The target was a PIN domain-containing protein from Thiotrichaceae. Its binding site was a largely helical surface, formed by two separate stretches of the chain, where aromatic and aliphatic side chains lay among polar and acidic ones.

Target sequence: MALTYLDTSALAKWYLNEPRANEFSTWIQEQDDTHISSLTVTEFRCLLARRRRTREFSMEIEQWVFATFEMDIHDGHLIVHPLNDLHASGAVHLINSLPTVALRSLDAMHLSIARDIGARVIVTADRVMVEAANLLGFQVVRFD

The starting design was a 64-residue minibinder: GLPRRPVHRAAYALRLVQAAHSGEIDKEEARDFIEYARERASEASKVDRERLIRRLDIYERLLR

A model of the two together, with the target as the first chain:
């Protein structure tokens, strides 16, 4: 199977009760290795905190969702790749190369990391990521 | 389809807990799936099985 990279919007479908989460679960089960980055970990932490603050779920649910995510990393179900300065400079290049896409800094960081680790597939629920990843030649699996 | 692998069943169970808390489904529906997932935890390795059972017990407690 081709190396599959999940951005934070896709990773959220793994753990959160969201539209198309069941479709995501059906699809992800057929993949060998699932790859994320240190950026994904931080963003998911922030996402959960935000949903707690907006009362979308309790503090206890917030805790156990993140704990479950950490257990899956520990057990090898999610492979976490480091974030470094090369990815930041790569992200600047990607933004420069896609002037017609409203690509935000963290979106560009995801794409830079995915390219660096040799990902062939980008999985996302973000329409801007779908557009950017397609233009960059990734195979895109979308759940927007 | 329902998740086939134990790790994905556990994640699905946690999503059902969320759905029950929001009132989207009955707590009994979530509880029934947790029991189904517990029964099938034997499909995992011995070490993973124990961890999965602990997770599922926690998720069931969240429904109370």
């Amino acid at each position: 199977m081709a190396l599959t990279y999940l951005d934070t919007s896709a990773l959220a479908k793994w753990y959160l009760n969201e539209p198309r989460a069941n479709e995501f679960s059906t699809w992800i089960q057929e993949q060998d290795d699932t790859h994320i980055s240190s950026l994904t970990v931080t963003e998911f932490r922030c996402l959960l905190a935000r949903r707690r603050r907006t009362r979308e779920f309790s503090m206890e649910i917030e805790q156990w969702v993140f704990a479950t995510f950490e257990m899956d990393i520990h057990d090898g179900h999610l492979i976490v790749h480091p974030l470094n300065d090369l990815h930041a400079s790569g992200a600047v290049h990607l933004i420069n190369s896609l002037p017609t896409v409203a690509l935000r800094s963290l979106d560009a960081m995801h794409l830079s990391i995915a390219r660096d680790i040799g990902a062939r597939v980008i999985v996302t629920a973000d329409r801007v990521m779908v557009e950017a990843a397609n233009l960059l030649g990734f195979q895109v699996v979308r759940f927007d | 389809g329902l998740p086939r692998r134990p790790v994905h069943r556990a994640a699905y169970a946690l999503r059902l807990v969320q759905a029950a808390h929001s009132g989207e489904i009955d707590k009994e529906e979530a509880r029934d799936f947790i029991e189904y997932a517990r029964e099938r935890a034997s499909e995992a390795s011995k070490v993973d099985r124990e961890r999965l059972i602990r997770r599922l017990d926690i998720y069931e407690r969240l429904l109370r």

All structures were generated by a model, and the effects on binding were predicted from them rather than measured. The starting binder met the target mainly through helices 1 and 3. Each trial introduced one or more mutations into the incumbent, the best design up to that point, and was judged against it.

## Trial 1: R15A

R15A was predicted to impair binding severely. From binder helix 1, Arg15 had lain against target Tyr15, Leu16, Asn17 and Ala21 while hydrogen bonding to Asn22, Ser25 and the backbone of Trp14. Alanine offers neither that reach nor those hydrogen-bond donors, which probably explains why the variant could not be placed reliably on the target.

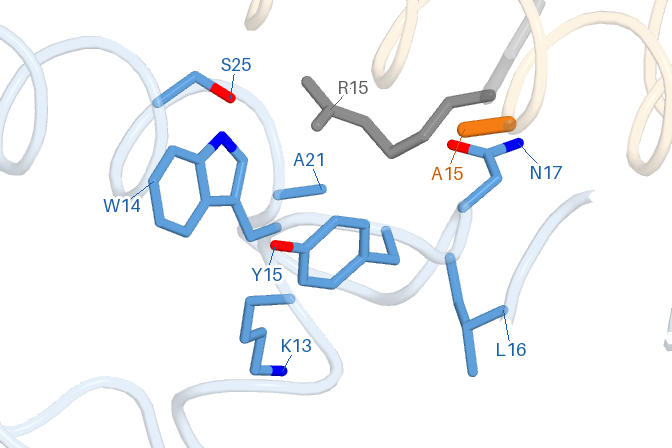
Binder R15A is shown near target Trp14, Tyr15, Asn17 and Ser25, with the old side chain gray, the new one orange and target residues blue. Here and below, any dashes link polar atoms that lie close in one sampled model; the text counts only contacts that most of the models share.

## Trial 2: H8F/E24D

With H8F/E24D, predicted binding was stronger, and this variant became the incumbent. Phe8 in binder helix 1 rested against target Trp14, Ile28 and Gln29, as histidine had. The shorter Asp24, in a binder loop, lost the hydrogen bond to target Asn17, and binder Gln18 stopped packing against that residue. A less polar ring plausibly suited the tryptophan and isoleucine, but this trial alone could not apportion credit.

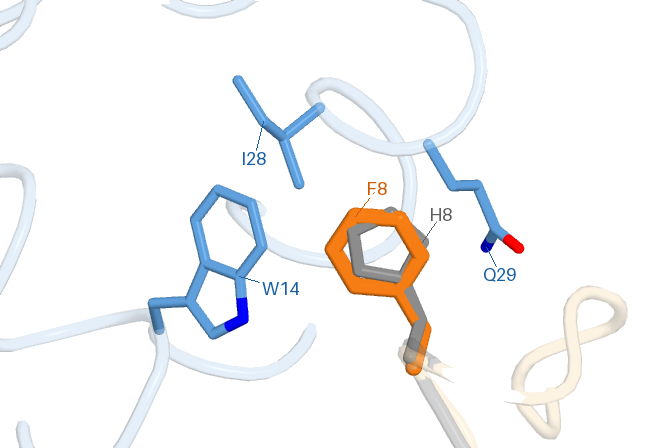
Binder H8F is shown beside target Trp14, Ile28 and Gln29.

## Trial 3: A44M

A44M was predicted to be beneficial and was carried forward. Neither side chain at this binder loop position made a persistent target contact. Elsewhere, binder Arg4 gained a hydrogen bond to the backbone of target Gln29, and binder Tyr12 and Gln18 settled against target Asn22 and Asn17, respectively. The effect was presumably indirect, perhaps through packing within the binder.

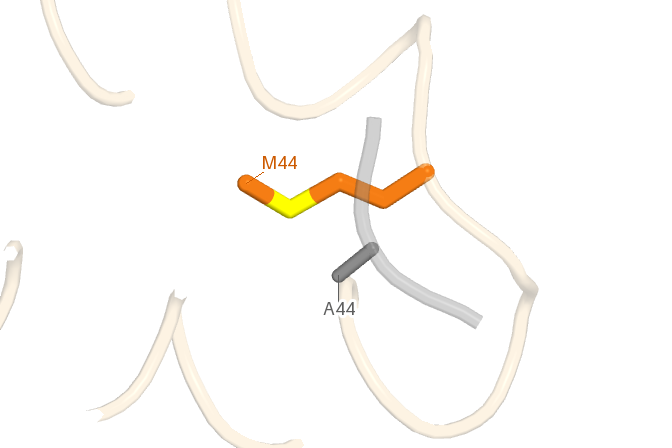
Binder A44M is shown with the old binder laid onto the new pose and no target residue close enough to draw.

## Trial 4: V7E/F8E

Predicted binding was much weaker after V7E/F8E. In binder helix 1, Glu7 kept valine's contact with target His77, added a hydrogen bond to it and reached Trp14. Binder Glu8, however, touched only target Gln29, giving up the ring's contacts with Trp14 and Ile28. Placing neighboring charges on a partly nonpolar surface may have cost more than new hydrogen bonds returned, although the two mutations were not separated here.

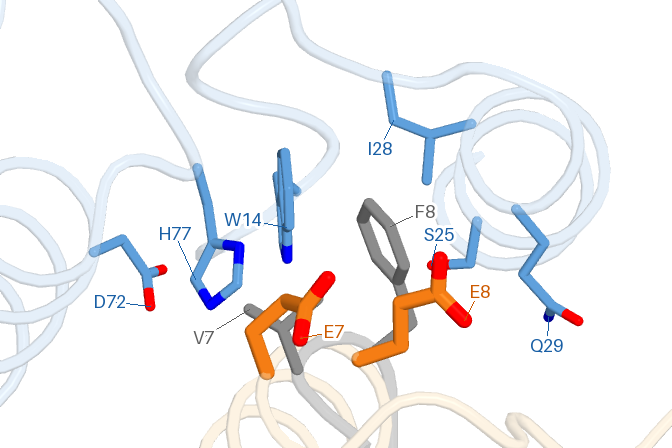
Binder V7E/F8E is shown with target Trp14, Ile28, Gln29 and His77.

## Trial 5: L14D/R54E

The pair L14D/R54E was predicted to be strongly deleterious. Leu14 in binder helix 1 had contacted target Val65 and Thr68, and Arg54 in binder helix 3 had leaned on target Met71. The variant had no dependable bound arrangement. Burial of aspartate, or repulsion between the new glutamate and target Asp72 and Asp75, could have been responsible.

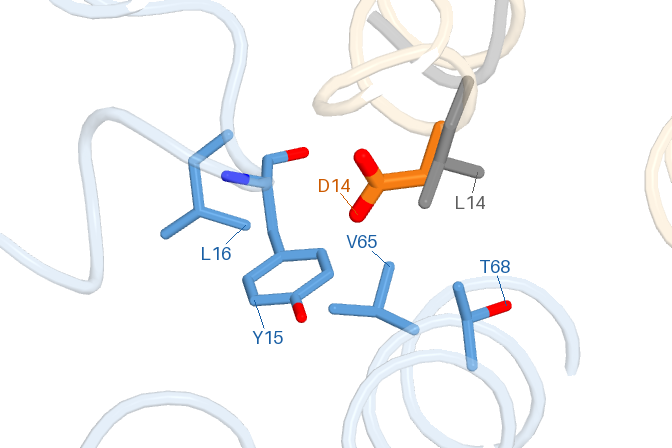
Binder L14D is shown near target Tyr15, Leu16, Val65 and Thr68, with the variant laid onto the earlier design's pose.

## Trial 6: V7P

V7P weakened predicted binding. Proline preserved valine's contact with target His77, but binder Arg4 lost its salt bridge to target Glu30 and its hydrogen bond to the Gln29 backbone. Because proline restricts backbone geometry, it may have altered the beginning of binder helix 1 and displaced the preceding loop.

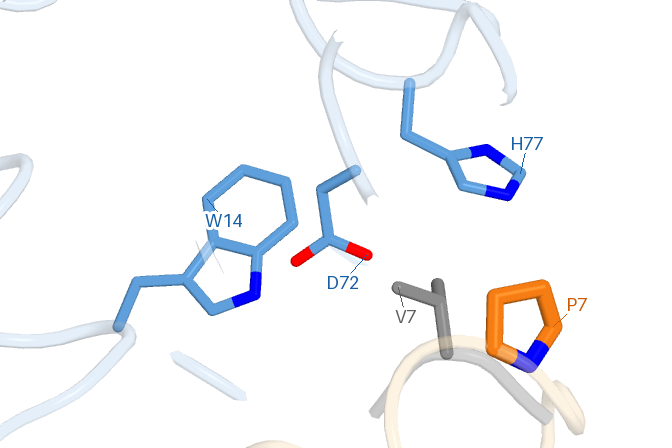
Binder V7P is shown with target Trp14, Asp72 and His77.

## Trial 7: F8E/A11S

Together, F8E/A11S were predicted to impair binding greatly. In helix 1, binder Ala11 had only grazed target Trp14, whereas serine hydrogen bonded to its backbone. Binder Glu8 remained against target Ile28 and Gln29 but left Trp14, and binder Arg15 lost its hydrogen bond to target Ser25. The added polar contacts apparently did not offset these losses.

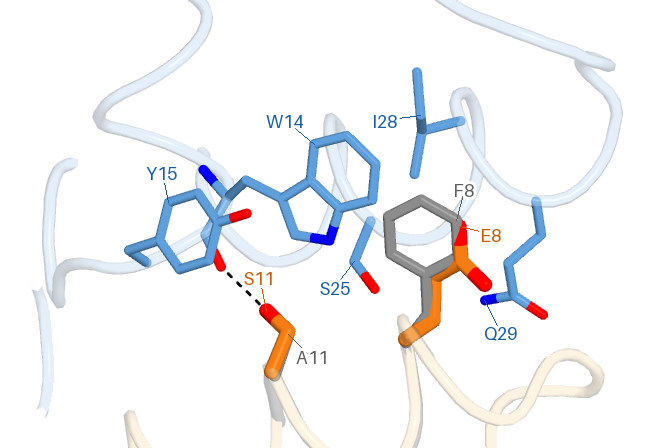
Binder F8E/A11S is shown among target Trp14, Tyr15, Ser25, Ile28 and Gln29.

## Trial 8: D24E

The reversion D24E was predicted to be neutral, so the incumbent kept Asp24. The longer glutamate restored the hydrogen bond to target Asn17, which aspartate scarcely reached, while binder Arg4 lost its bond to the backbone of target Gln29. This indifference suggested that H8F had supplied the improvement in trial 2.

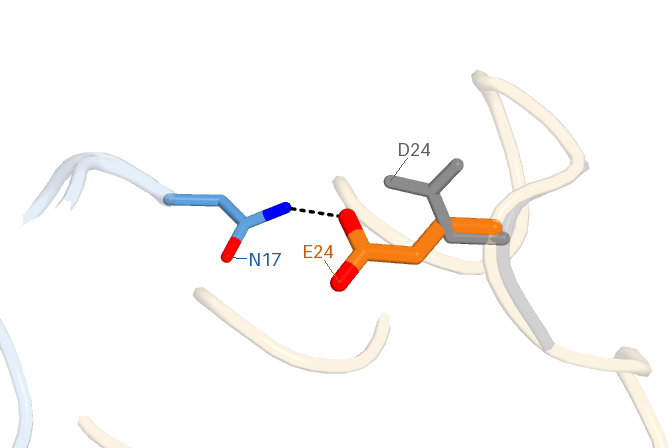
Binder D24E is shown next to target Asn17.

## Trial 9: R15E

R15E made predicted binding far weaker. No reliable complex emerged to replace the one in which binder Arg15 linked target Trp14, Asn22 and Ser25. Glutamate is shorter than arginine and cannot donate a hydrogen bond to a backbone carbonyl. Taken with R15A, the result suggested that this position needed both length and donor groups.

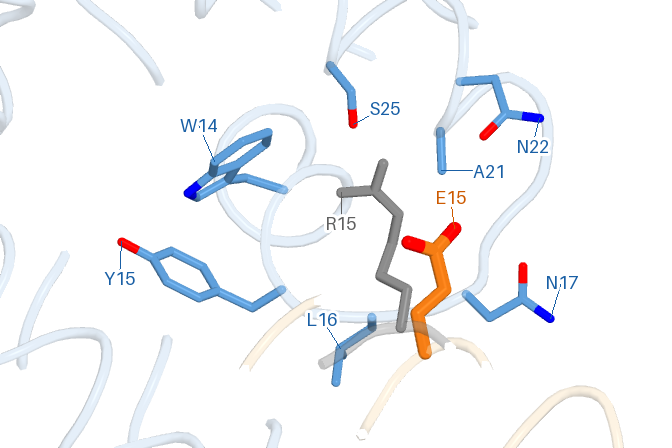
Binder R15E is shown with target Trp14, Tyr15, Asn17, Asn22 and Ser25.

## Trial 10: F8E

On its own, F8E was predicted to be highly deleterious. Binder Glu8 retained contact with target Gln29 but not with Trp14 or Ile28, although binder Val7 and Ala11 now met target Trp14. A carboxylate was probably a poor cover for this nonpolar patch. F8E was thus sufficient for a loss like those in trials 4 and 7, leaving the individual effects of V7E and A11S unknown.

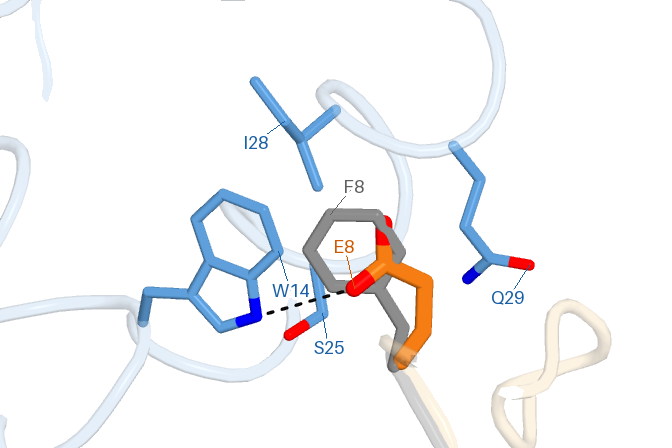
Binder F8E is shown facing target Trp14, Ser25, Ile28 and Gln29.

## Trial 11: A19T

Much weaker binding was predicted for A19T. Ala19 in binder helix 1 had only brushed target Asn17, and the threonine variant could not be positioned with confidence. So slight a contact did not explain the result. The larger, β-branched side chain may have crowded its neighbors or destabilized the helix.

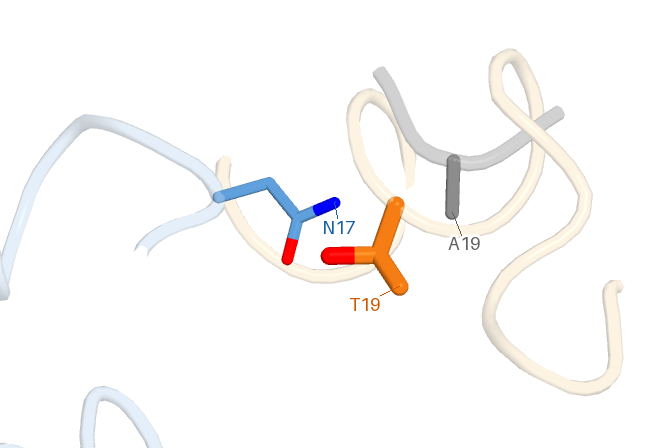
Binder A19T is shown beside target Asn17.

## Trial 12: F8Y

F8Y was predicted to impair binding sharply. Tyrosine contacted target Trp14, Ile28 and Gln29 just as phenylalanine had, but binder Arg4 and Arg5 lost hydrogen bonds with target Gln29, and Arg5 gained one to the backbone of target Gln31. The extra hydroxyl may have been hard to accommodate without shifting that binder loop. Histidine, glutamate and tyrosine together pointed to a preference for a wholly nonpolar side chain here.

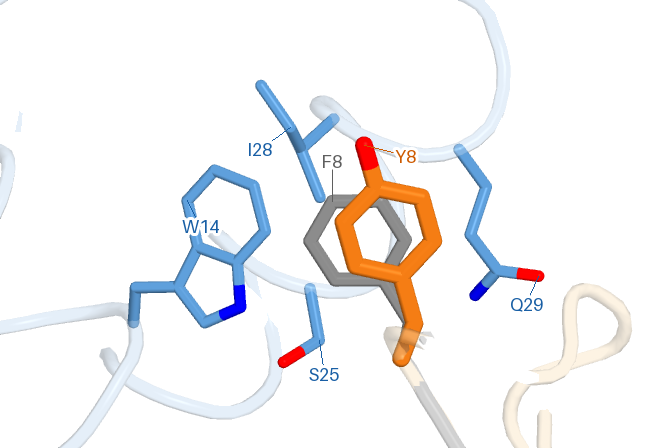
Binder F8Y is shown with target Trp14, Ser25, Ile28 and Gln29.

## Trial 13: L62N

For L62N, the predicted effect was strongly deleterious. Leu62, near the end of binder helix 3, had rested against target Glu60 and Trp64, and its replacement left no trustworthy binding mode. Asparagine is similar in shape but polar, so it probably could not reproduce the hydrophobic contact with the indole ring.

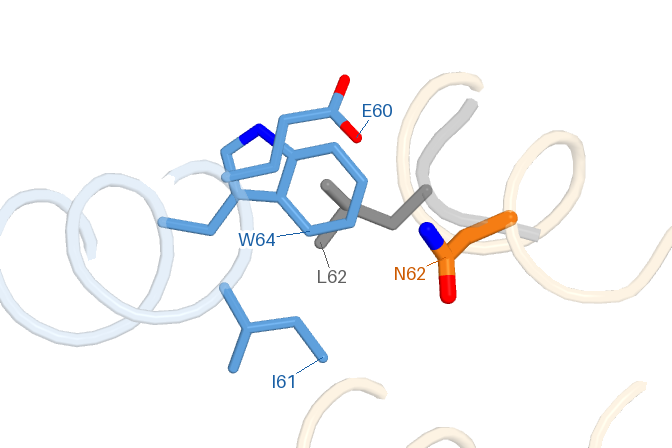
Binder L62N is shown near target Glu60, Ile61 and Trp64.

## Trial 14: Y12R

Y12R was predicted to improve binding and joined the incumbent. Tyr12 in binder helix 1 had packed against target Asn22, whereas arginine made only glancing contact. Meanwhile, binder Asp24 gained a hydrogen bond to target Asn17. These small changes did not clearly explain the gain, though added positive charge may have complemented the acidic site.

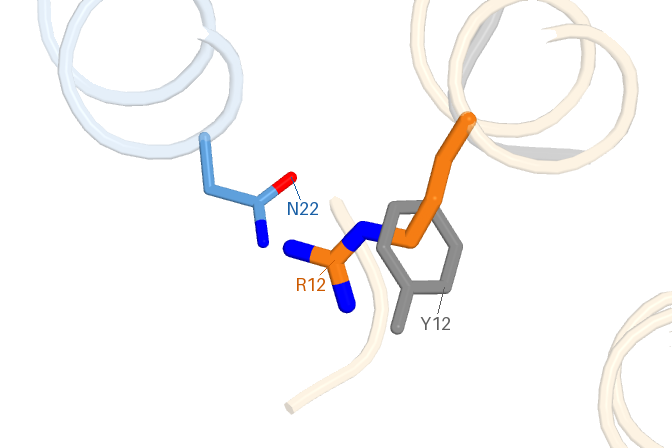
Binder Y12R is shown next to target Asn22.

## Trial 15: A37L

Predicted binding was stronger with A37L, which was also retained. Position 37 lay in binder helix 2, and neither alanine nor leucine engaged the target consistently. Binder Arg54 and Ile58 gained packing against target Met71, while the bond from binder Asp24 to target Asn17 disappeared. Leucine may have filled space between the binder's helices and adjusted how helix 3 was presented.

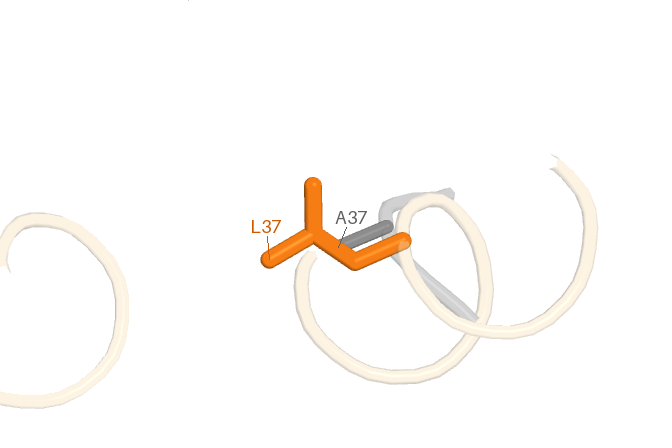
Binder A37L is shown with no target residue near enough to draw.

## Trial 16: L14Y

L14Y led to far weaker predicted binding. Binder Tyr14 kept leucine's contact with target Thr68, lost Val65, and reached Trp64 and Tyr15, hydrogen bonding to the latter's backbone. Although further packing appeared nearby, binder Arg4 and Arg5 lost their backbone hydrogen bonds to target Gln29, and the salt bridge to target Glu30 broke. The bulky ring may have gained local contacts at the expense of the overall fit.

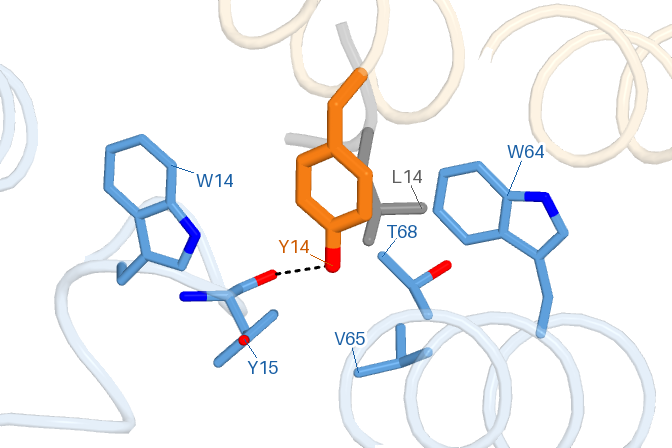
Binder L14Y is shown among target Tyr15, Trp64, Val65 and Thr68.

## Trial 17: R12K/R55F

R12K/R55F was predicted to be severely deleterious. Arg55 in binder helix 3 had formed salt bridges with target Asp72 and Asp75 and a hydrogen bond to the Met71 backbone. Phenylalanine instead lay against target Trp64, Ala67 and Met71, while binder position 12 exchanged a marginal contact with target Asn22 for one with Trp14. The binder shifted, and its Arg4 and Arg5 lost polar contacts. Loss of charge pairing was a plausible cause, but neither mutation was tested alone.

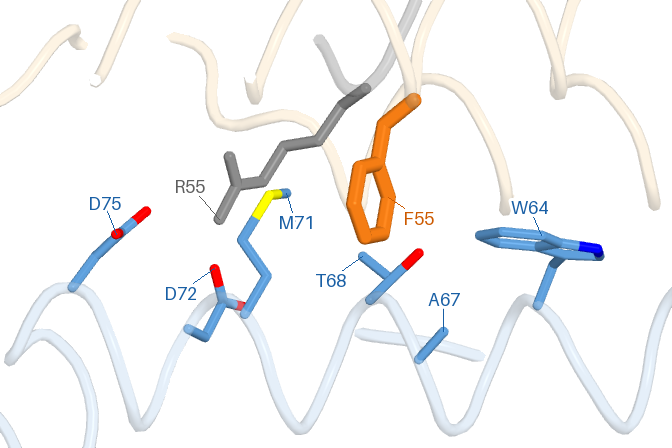
Binder R55F is shown with target Trp64, Ala67, Met71, Asp72 and Asp75.

## The resulting design

The best design was the incumbent from trial 15, carrying H8F/Y12R/E24D/A37L/A44M. Its modelled interface was confident, and its predicted binding was much stronger than that of the starting design.

Final sequence: GLPRRPVFRAARALRLVQAAHSGDIDKEEARDFIEYLRERASEMSKVDRERLIRRLDIYERLLR

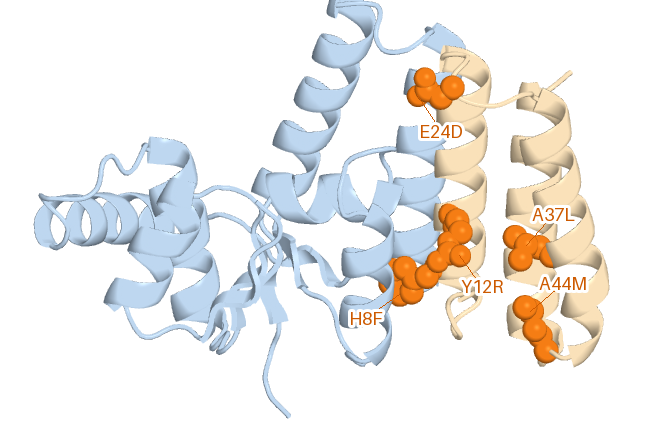
The whole final complex is shown with the target pale blue, the binder pale orange and the side chains that differ from the start as orange spheres.

The predictions favored nonpolar binder side chains of the appropriate size: Phe8 against target Trp14 and Ile28, Leu14 against target Val65 and Thr68, and Leu62 against target Trp64. They also favored a long hydrogen-bond donor, binder Arg15, reaching target Asn22, Ser25 and the Trp14 backbone. Around these anchors, the best model paired binder Arg4 with target Glu30, and binder Arg51 and Arg55 with the acidic patch of target Asp72 and Asp75. Arginine was preferred to tyrosine at binder position 12, larger nonpolar residues helped away from the interface at 37 and 44, and either acidic residue served at 24.

The predictions disfavored polar or charged replacements at the binder's nonpolar anchors, including tyrosine at 8 or 14, as well as loss of Arg15, proline at 7 and threonine at 19. Several variants gained contacts yet had weaker predicted binding, so preserving the existing anchors and the neighboring loop's polar contacts appeared to matter more than adding new ones.